# Substitutions in a minibinder against an Acinetobacter DUF2147 protein

The starting design was a 91-residue, four-helix minibinder that rested mainly through its third and fourth helices against the target, a DUF2147 domain-containing protein from Acinetobacter. All structures and outcomes here were predicted by computation, and none was measured.

Target sequence: MNFKSLSTAFTFALFSCSAFSYTFDPLIGTWKVIDHRTDAYISDIVIRKNSKTQQYSAVIIQLHGASKNLKICQKCTGSFKNQPVIGMEVLQGLSTNTNNSQFSHGLWTNPDNGYQYKISGQLNHSKTQLQMTGRTTQNHTTSMLWIKLQDVH

Starting design: MELTPEDERRLDELAERLARRIGRPEAIPRLRRALREALRAGDPGEVAAVERILDHILALPEDADEIVVEGIVSIVLRIGDEIERERRRAA

This is the structural model for those sequences.
């Protein structure tokens, strides 16, 4: 019996710690990144948290729509210049300030134009959406909606 | 966090697949160690994030762009290096 879907199911269970919950922090997981001004679906990112610094970072794992043409970050500077967009650490240093629904001090690097934004975010009541806004030192702005992909756990 | 023997076997298979995908069979031991350390970091949120990354890797088509594969592999190696570095500091 040769079922590709069966192989995928076994893979999803590969590292399961069945006695252990993965939903303690609502930010941790996979999020769709949507440009809020155009409604364009840009990428999927995975957010993780450094337990020592209590700061969040994120990497791109998939590109969507027109963004699929971004193979490398040609317009980035520094360590991101000409690096693959998939695997790029586009979010660094995001932290909660008081109530685990408001986040700030994040650095977001846009892989299309190379701009680096100081970003902040507001988590909605159901903890499924983040409204993210940011500004560069040159006062370029960004507005994104991050939508959490459902956690099957 | 403790991995089952079945999880260890699947980890080995993943590391081998990734190393062959990028043409670096010599990277298998480092990839295996990095994946194992990331999953044993003890933070349930970190484990869930790593599992989402691994699920995505396994869903990649066989003809996925090598730049995409390299980018995702670099995530795993970076996480493993960070965890190993912190353990050395704690010792």
């Amino acid at each position: 019996m040769n079922f590709k879907s069966l192989s995928t199911a076994f893979t999803f269970a590969l590292f399961s710690c069945s006695a252990f919950s993965y939903t303690f922090d609502p930010l941790i997981g996979t999020w769709k990144v949507i440009d809020h001004r155009t409604d364009a679906y840009i990428s999927d990112i995975v957010i993780r948290k450094n337990s020592k610094t209590q700061q969040y970072s994120a990497v791109i794992i998939q590109l969507h729509g027109a963004s699929k043409n971004l193979k490398i970050c040609q317009k980035c500077t520094g360590s991101f210049k000409n690096q693959p967009v998939i695997g790029m650490e586009v979010l660094q240093g995001l932290s909660t300030n008081t109530n685990n629904s408001q986040f700030s001090h994040g650095l977001w690097t846009n892989p299309d134009n190379g701009y680096q934004y100081k970003i902040s975010g507001q988590l909605n009541h159901s903890k499924t959406q983040l409204q993210m806004t940011g500004r560069t030192t040159q006062n370029h702005t960004t507005s994104m909606l991050w939508i959490k992909l459902q956690d099957v756990h | 966090m403790e991995l089952t023997p079945e999880d260890e076997r699947r980890l080995d298979e993943l590391a081998e697949r990734l190393a062959r995908r990028i043409g670096r069979p010599e990277a298998i031991p480092r990839l295996r160690r990095a994946l194992r350390e990331a999953l044993r970091a003890g933070d349930p949120g970190e484990v869930a994030a790593v599992e989402r990354i691994l699920d995505h890797i396994l869903a990649l088509p066989e003809d996925a762009d090598e730049i995409v594969v390299e980018g995702i592999v670099s995530i795993v190696l970076r996480i493993g290096d960070e965890i190993e570095r912190e353990r050395r500091r704690a010792a």

The binder's third helix lay across target Phe15, Val46, Arg48 and Ile61, and its fourth ran beside the target loop from Pro84 to Gly87. The first two helices met the target's hydrophobic N-terminal helix. Each variant was made from, and compared with, the best design so far, called the baseline.

1. The variant with leucine in place of Ile72 showed far better predicted binding and became the baseline. In the fourth helix, isoleucine had touched only target Ile86, whereas leucine reached Ile61 as well. Moving the branch farther from the backbone probably suited this hydrophobic patch. Binder Asp43 also gained a hydrogen bond to the backbone of target Ser51, and binder Leu54 met target Thr11.

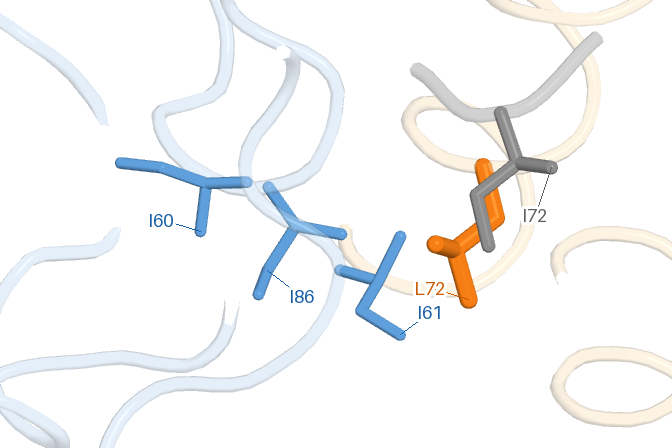
Leucine (orange) in place of Ile72 (gray), with target Ile60, Ile61 and Ile86 in blue. These views use one predicted model apiece and draw its polar contacts as dashes; some don't hold up in repeat predictions, and the text doesn't count them.

2. Serine in place of Arg52 left the design a weaker binder in the prediction. From the third helix, arginine had rested on target Gly29 and formed a salt bridge with Asp151, while serine only grazed target Thr30 and Val46. The binder shifted and lost contacts with target Leu14, Phe15 and Ser51. Serine was probably too small to fill the site.

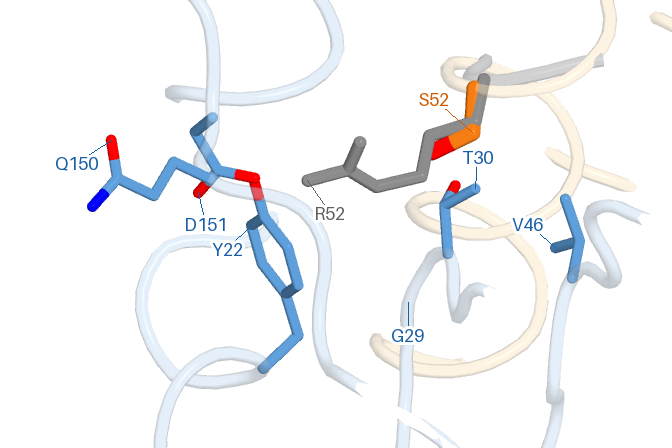
Serine in place of Arg52, with target Gly29, Thr30, Val46 and Asp151.

3. Leucine in place of Arg52 was predicted to make the design bind better, and it was carried forward. Leucine gave up the salt bridge but kept the contact with target Gly29 and added Val46, Gln150 and Val152. Some packing against the target's N-terminal helix was lost. Taken with the serine result, this suggested that nonpolar bulk mattered more here than charge.

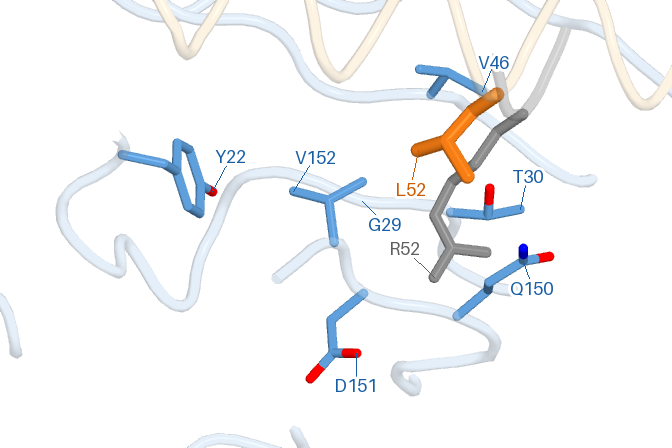
Leucine in place of Arg52, with target Gly29, Val46, Gln150, Asp151 and Val152.

4. With glutamine in place of Glu62, the modelled complex was about as tight as the baseline's. This loop glutamate had leaned on target Lys4, and glutamine found no lasting partner. That contact near the target's N-terminus apparently contributed little.

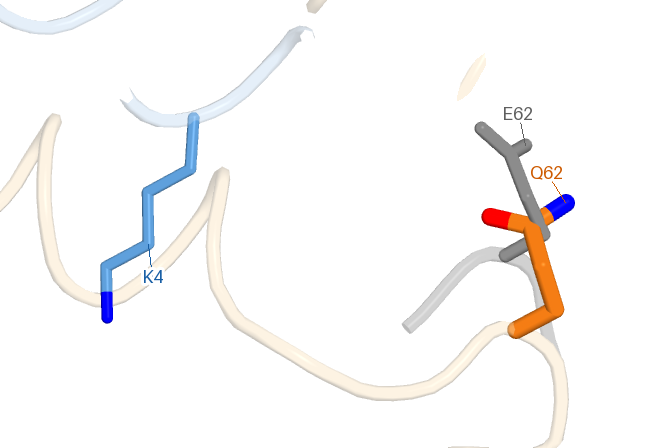
Glutamine in place of Glu62, with target Lys4.

5. The binder with isoleucine in place of Glu86 was expected to bind less avidly than the baseline. Near the end of the fourth helix, glutamate had formed a hydrogen bond with target Asn50. The nonpolar isoleucine side chain could not do so and made no stable contact. New packing between binder Glu51 and target Phe12 seemingly did not compensate.

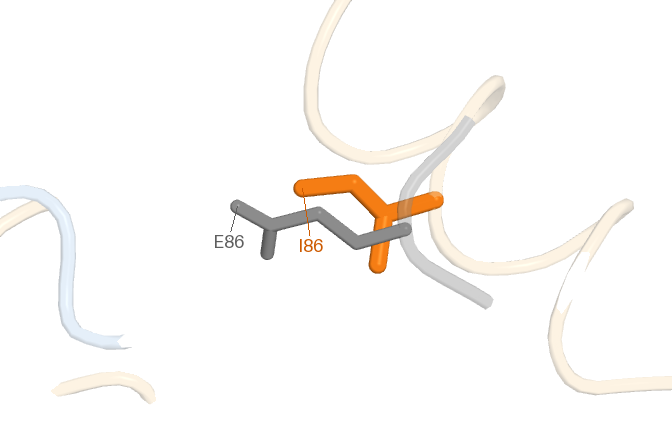
Isoleucine in place of Glu86, with the previous binder overlaid on the new pose and no target residue near enough to draw.

6. Alanine was put in place of Glu62, and the predicted outcome was essentially no change. Like glutamine, it lost the contact with target Lys4, suggesting that neither charge nor length was needed at this loop position.

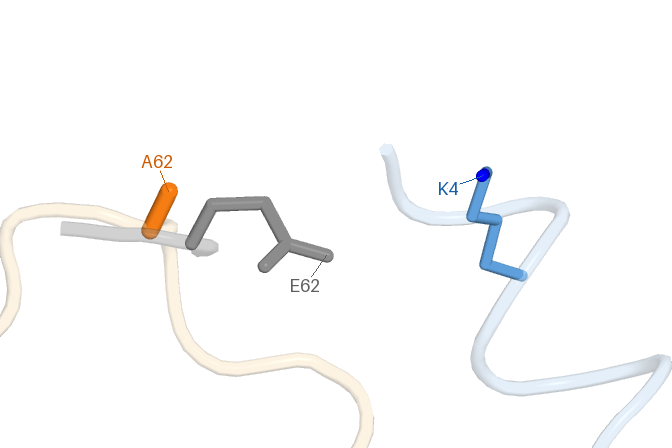
Alanine in place of Glu62, with target Lys4.

7. The variant with isoleucine in place of Ala38 showed much better computed binding and became the baseline. Neither residue at this second-helix position touched the target consistently, so the contacts did not explain the gain. The larger side chain may have improved packing within the binder.

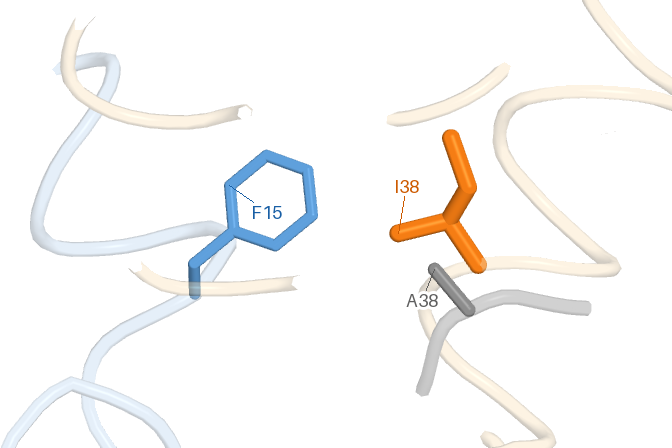
Isoleucine in place of Ala38, with target Phe15.

8. Arginine in place of Glu86 gave a weaker predicted binder. The hydrogen bond to target Asn50 disappeared, and the new positive charge sat close to target Arg48. Both may have hurt, despite an added contact between binder Arg10 and target Phe10.

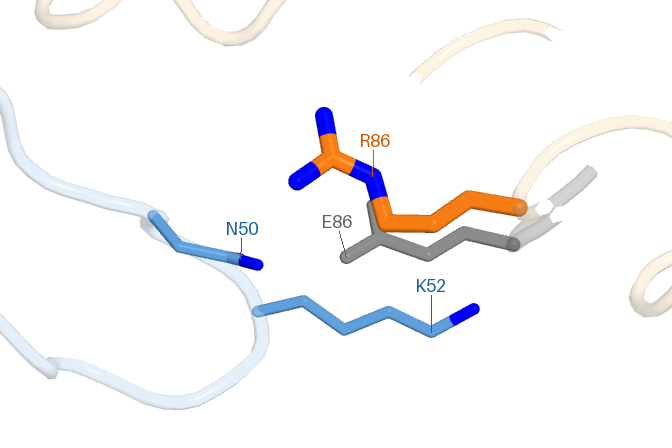
Arginine in place of Glu86, with target Asn50 and Lys52.

9. Glycine in place of Glu86 made the design bind worse in the model. A backbone hydrogen bond to target Lys52 replaced the bond to Asn50. Binder Asp43 lost its hydrogen bonds to target Ser51, while binder Arg17 picked up target Phe3 and Leu6. Isoleucine, arginine and glycine all gave up the Asn50 bond, making that loss a plausible shared cause.

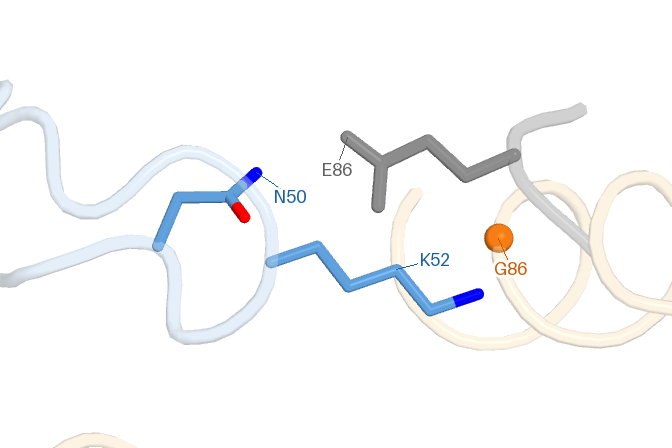
Glycine in place of Glu86, with target Asn50 and Lys52.

10. The complex with glutamine in place of Glu13 was predicted to be about as tight as the baseline's. Glutamate in the first helix had lain against target Phe10, and glutamine kept no regular contact. A charged side chain touching an aromatic ring had probably offered little.

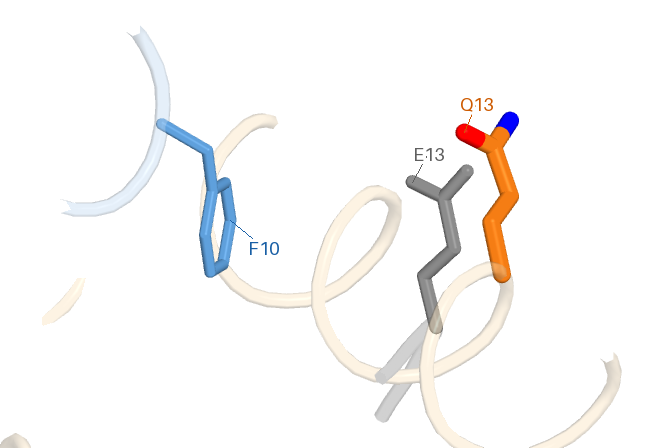
Glutamine in place of Glu13, with target Phe10.

11. The binder with lysine in place of Glu46 was expected to bind far less avidly than the baseline. Early in the third helix, glutamate had packed against target Arg48 and Lys49, forming a salt bridge with the arginine. Lysine only brushed target Lys49 and Asn50, and binder Asp43 lost its packing against target Ser51. Reversing the charge beside this basic patch probably turned attraction into repulsion.

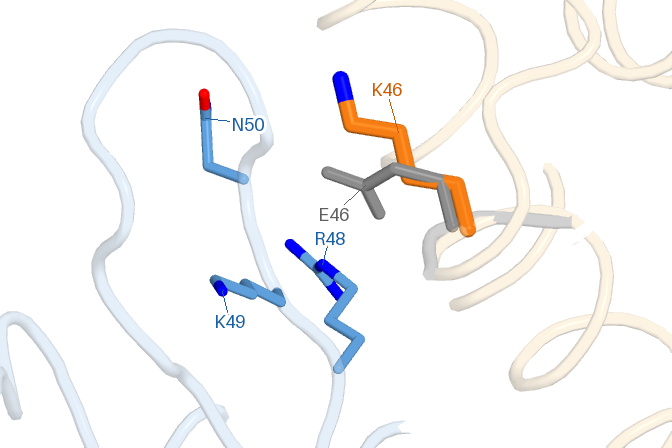
Lysine in place of Glu46, with target Arg48, Lys49 and Asn50.

12. Leucine was put in place of Ile67, with no clear change in predicted binding. At the start of the fourth helix, isoleucine had scarcely reached target Pro84, whereas leucine rested on both Pro84 and Lys71. The extra contact may have been too peripheral to matter.

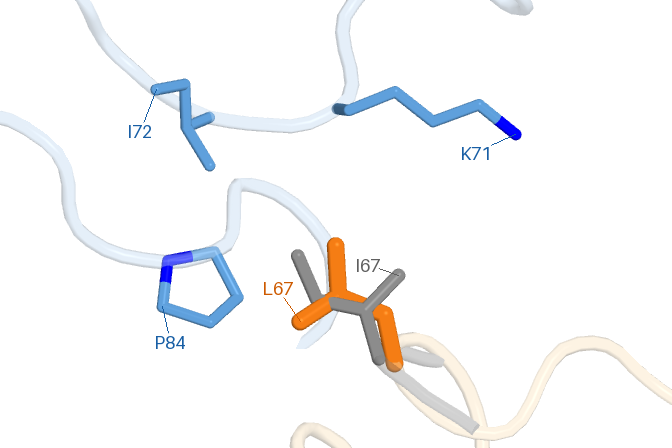
Leucine in place of Ile67, with target Lys71, Ile72 and Pro84.

13. The variant with leucine in place of Ala48 showed roughly unchanged binding in the model. This third-helix position exchanged target Val152 for Ile28, and binder Leu52 lost its hold on target Gln150 and Val152. The gain and losses may have cancelled.

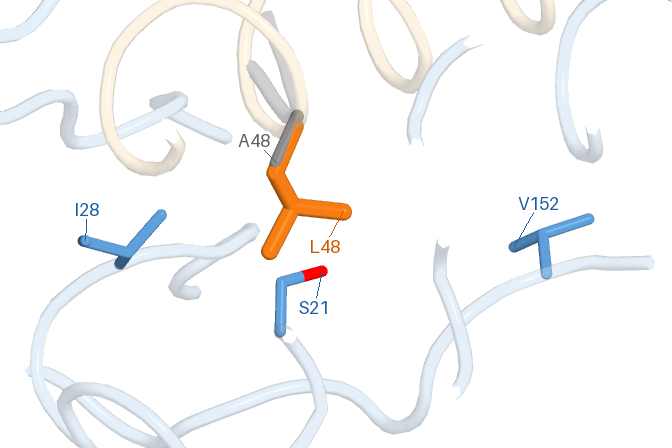
Leucine in place of Ala48, with target Ser21, Ile28 and Val152.

14. Aspartate in place of Gly45 left an about equally good predicted binder. Glycine, at the start of the third helix, had only skimmed target Ile28, Arg48 and Lys49. Aspartate touched target Tyr22 and Ile28 and formed hydrogen bonds with Tyr22 and the Asp25 backbone, but lay near Asp25's negative charge. The pose shifted, adding contacts with target Phe24 and Asn50, and binder Glu46 replaced Asp43 in bonding to target Ser51. These effects appeared to balance.

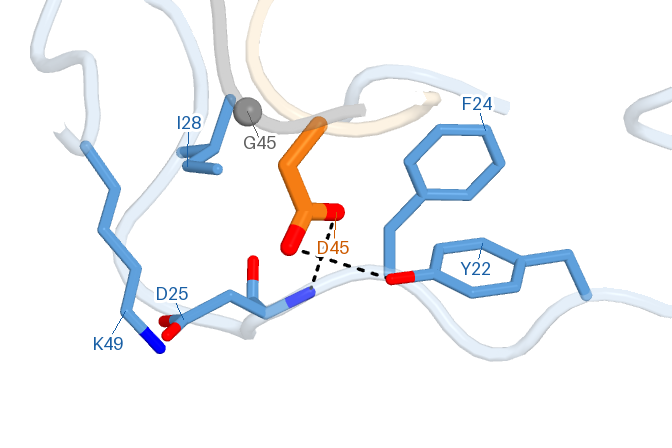
Aspartate in place of Gly45, with target Tyr22, Phe24, Asp25, Ile28 and Lys49.

15. Alanine in place of Ile75 made little difference to computed binding. The shorter fourth-helix side chain still met target Gly87 but no longer reached Val59. Binder Ile53 took up contact with that valine, which may have covered the loss. Hydrogen bonds to target Ser51 again passed from binder Asp43 to Glu46.

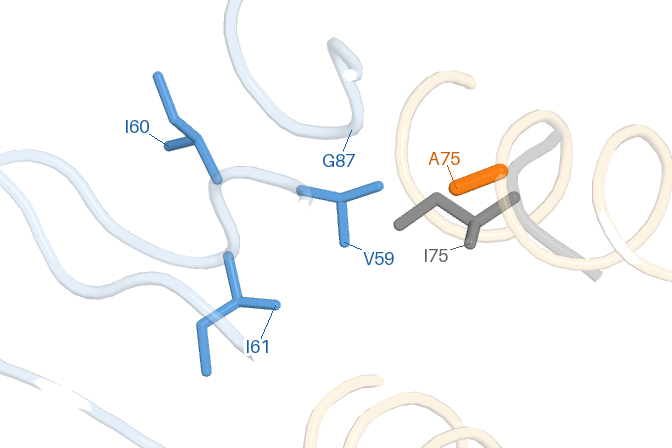
Alanine in place of Ile75, with target Val59, Ile60, Ile61 and Gly87.

16. With glutamate in place of Asp65, the predicted complex was about as tight as the baseline's. Both acids formed a salt bridge from this binder loop to target Lys71, whose flexible side chain probably accommodated either length. Binder Ile67 also came to rest on that lysine.

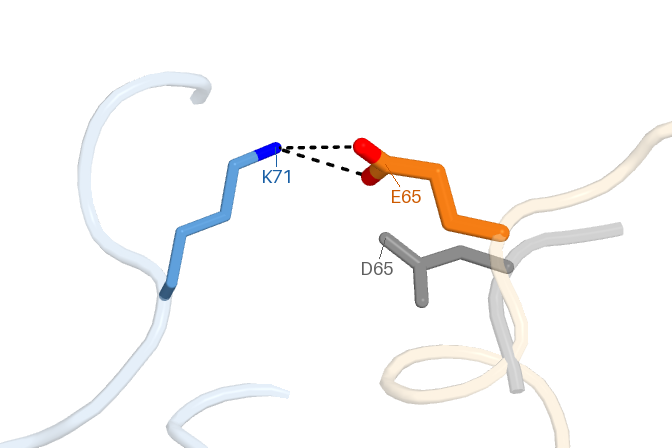
Glutamate in place of Asp65, with target Lys71.

17. The binder with phenylalanine in place of Gly45 was expected to bind less avidly than the baseline. Where glycine had made only glancing contacts, the ring pressed against target Tyr22, Asp25 and Ile28. Binder Asp43 lost its packing and backbone hydrogen bond with target Ser51. Unlike in the aspartate variant, no replacement bond appeared, which may explain the different outcome.

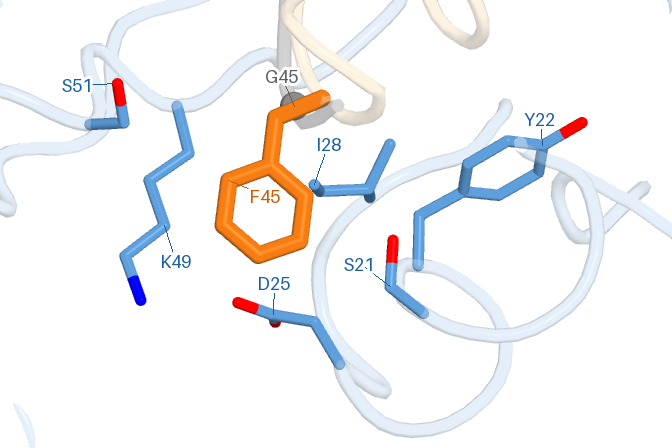
Phenylalanine in place of Gly45, with target Tyr22, Asp25, Ile28 and Ser51.

The best design of the series carried leucine in place of Ile72, leucine in place of Arg52 and isoleucine in place of Ala38. It was predicted to bind far better than the starting design, and its interface was modelled with confidence.

Final design: MELTPEDERRLDELAERLARRIGRPEAIPRLRRALREILRAGDPGEVAAVELILDHILALPEDADEIVVEGLVSIVLRIGDEIERERRRAA

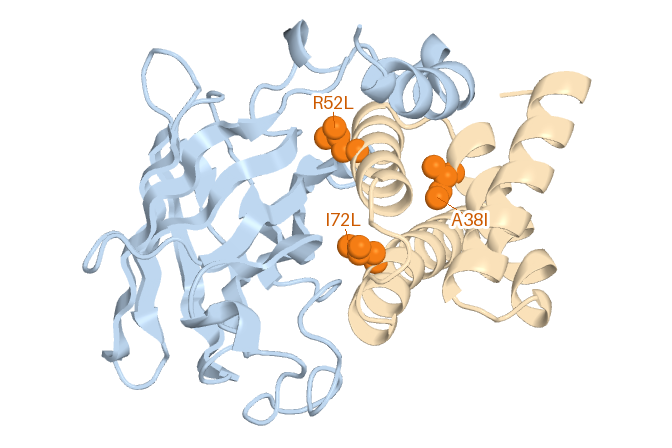
The final complex, with the target in pale blue, the binder in pale orange and the side chains that differ from the start as orange spheres.

The predictions favored a hydrophobic center on the binder's third and fourth helices, with Leu72 spanning target Ile61 and Ile86, and Leu52 covering target Gly29, Val46 and Val152. They also strongly preferred isoleucine to alanine at binder position 38, although it made no steady target contact. Beside the target's basic stretch from Arg48 to Lys52 they favored acidic residues, with binder Glu46 paired to target Arg48 and binder Glu86 bonded to target Asn50. Binder His56, Arg78 and Glu82 also made polar contacts but were never varied.

Binder positions 13, 48, 62, 65, 67 and 75 tolerated the substitutions tried, and extra contact alone did not ensure a gain. The predictions argued against serine at binder position 52, an aromatic ring at 45, the loss of glutamate at 86 and, most strongly, a positive charge at 46.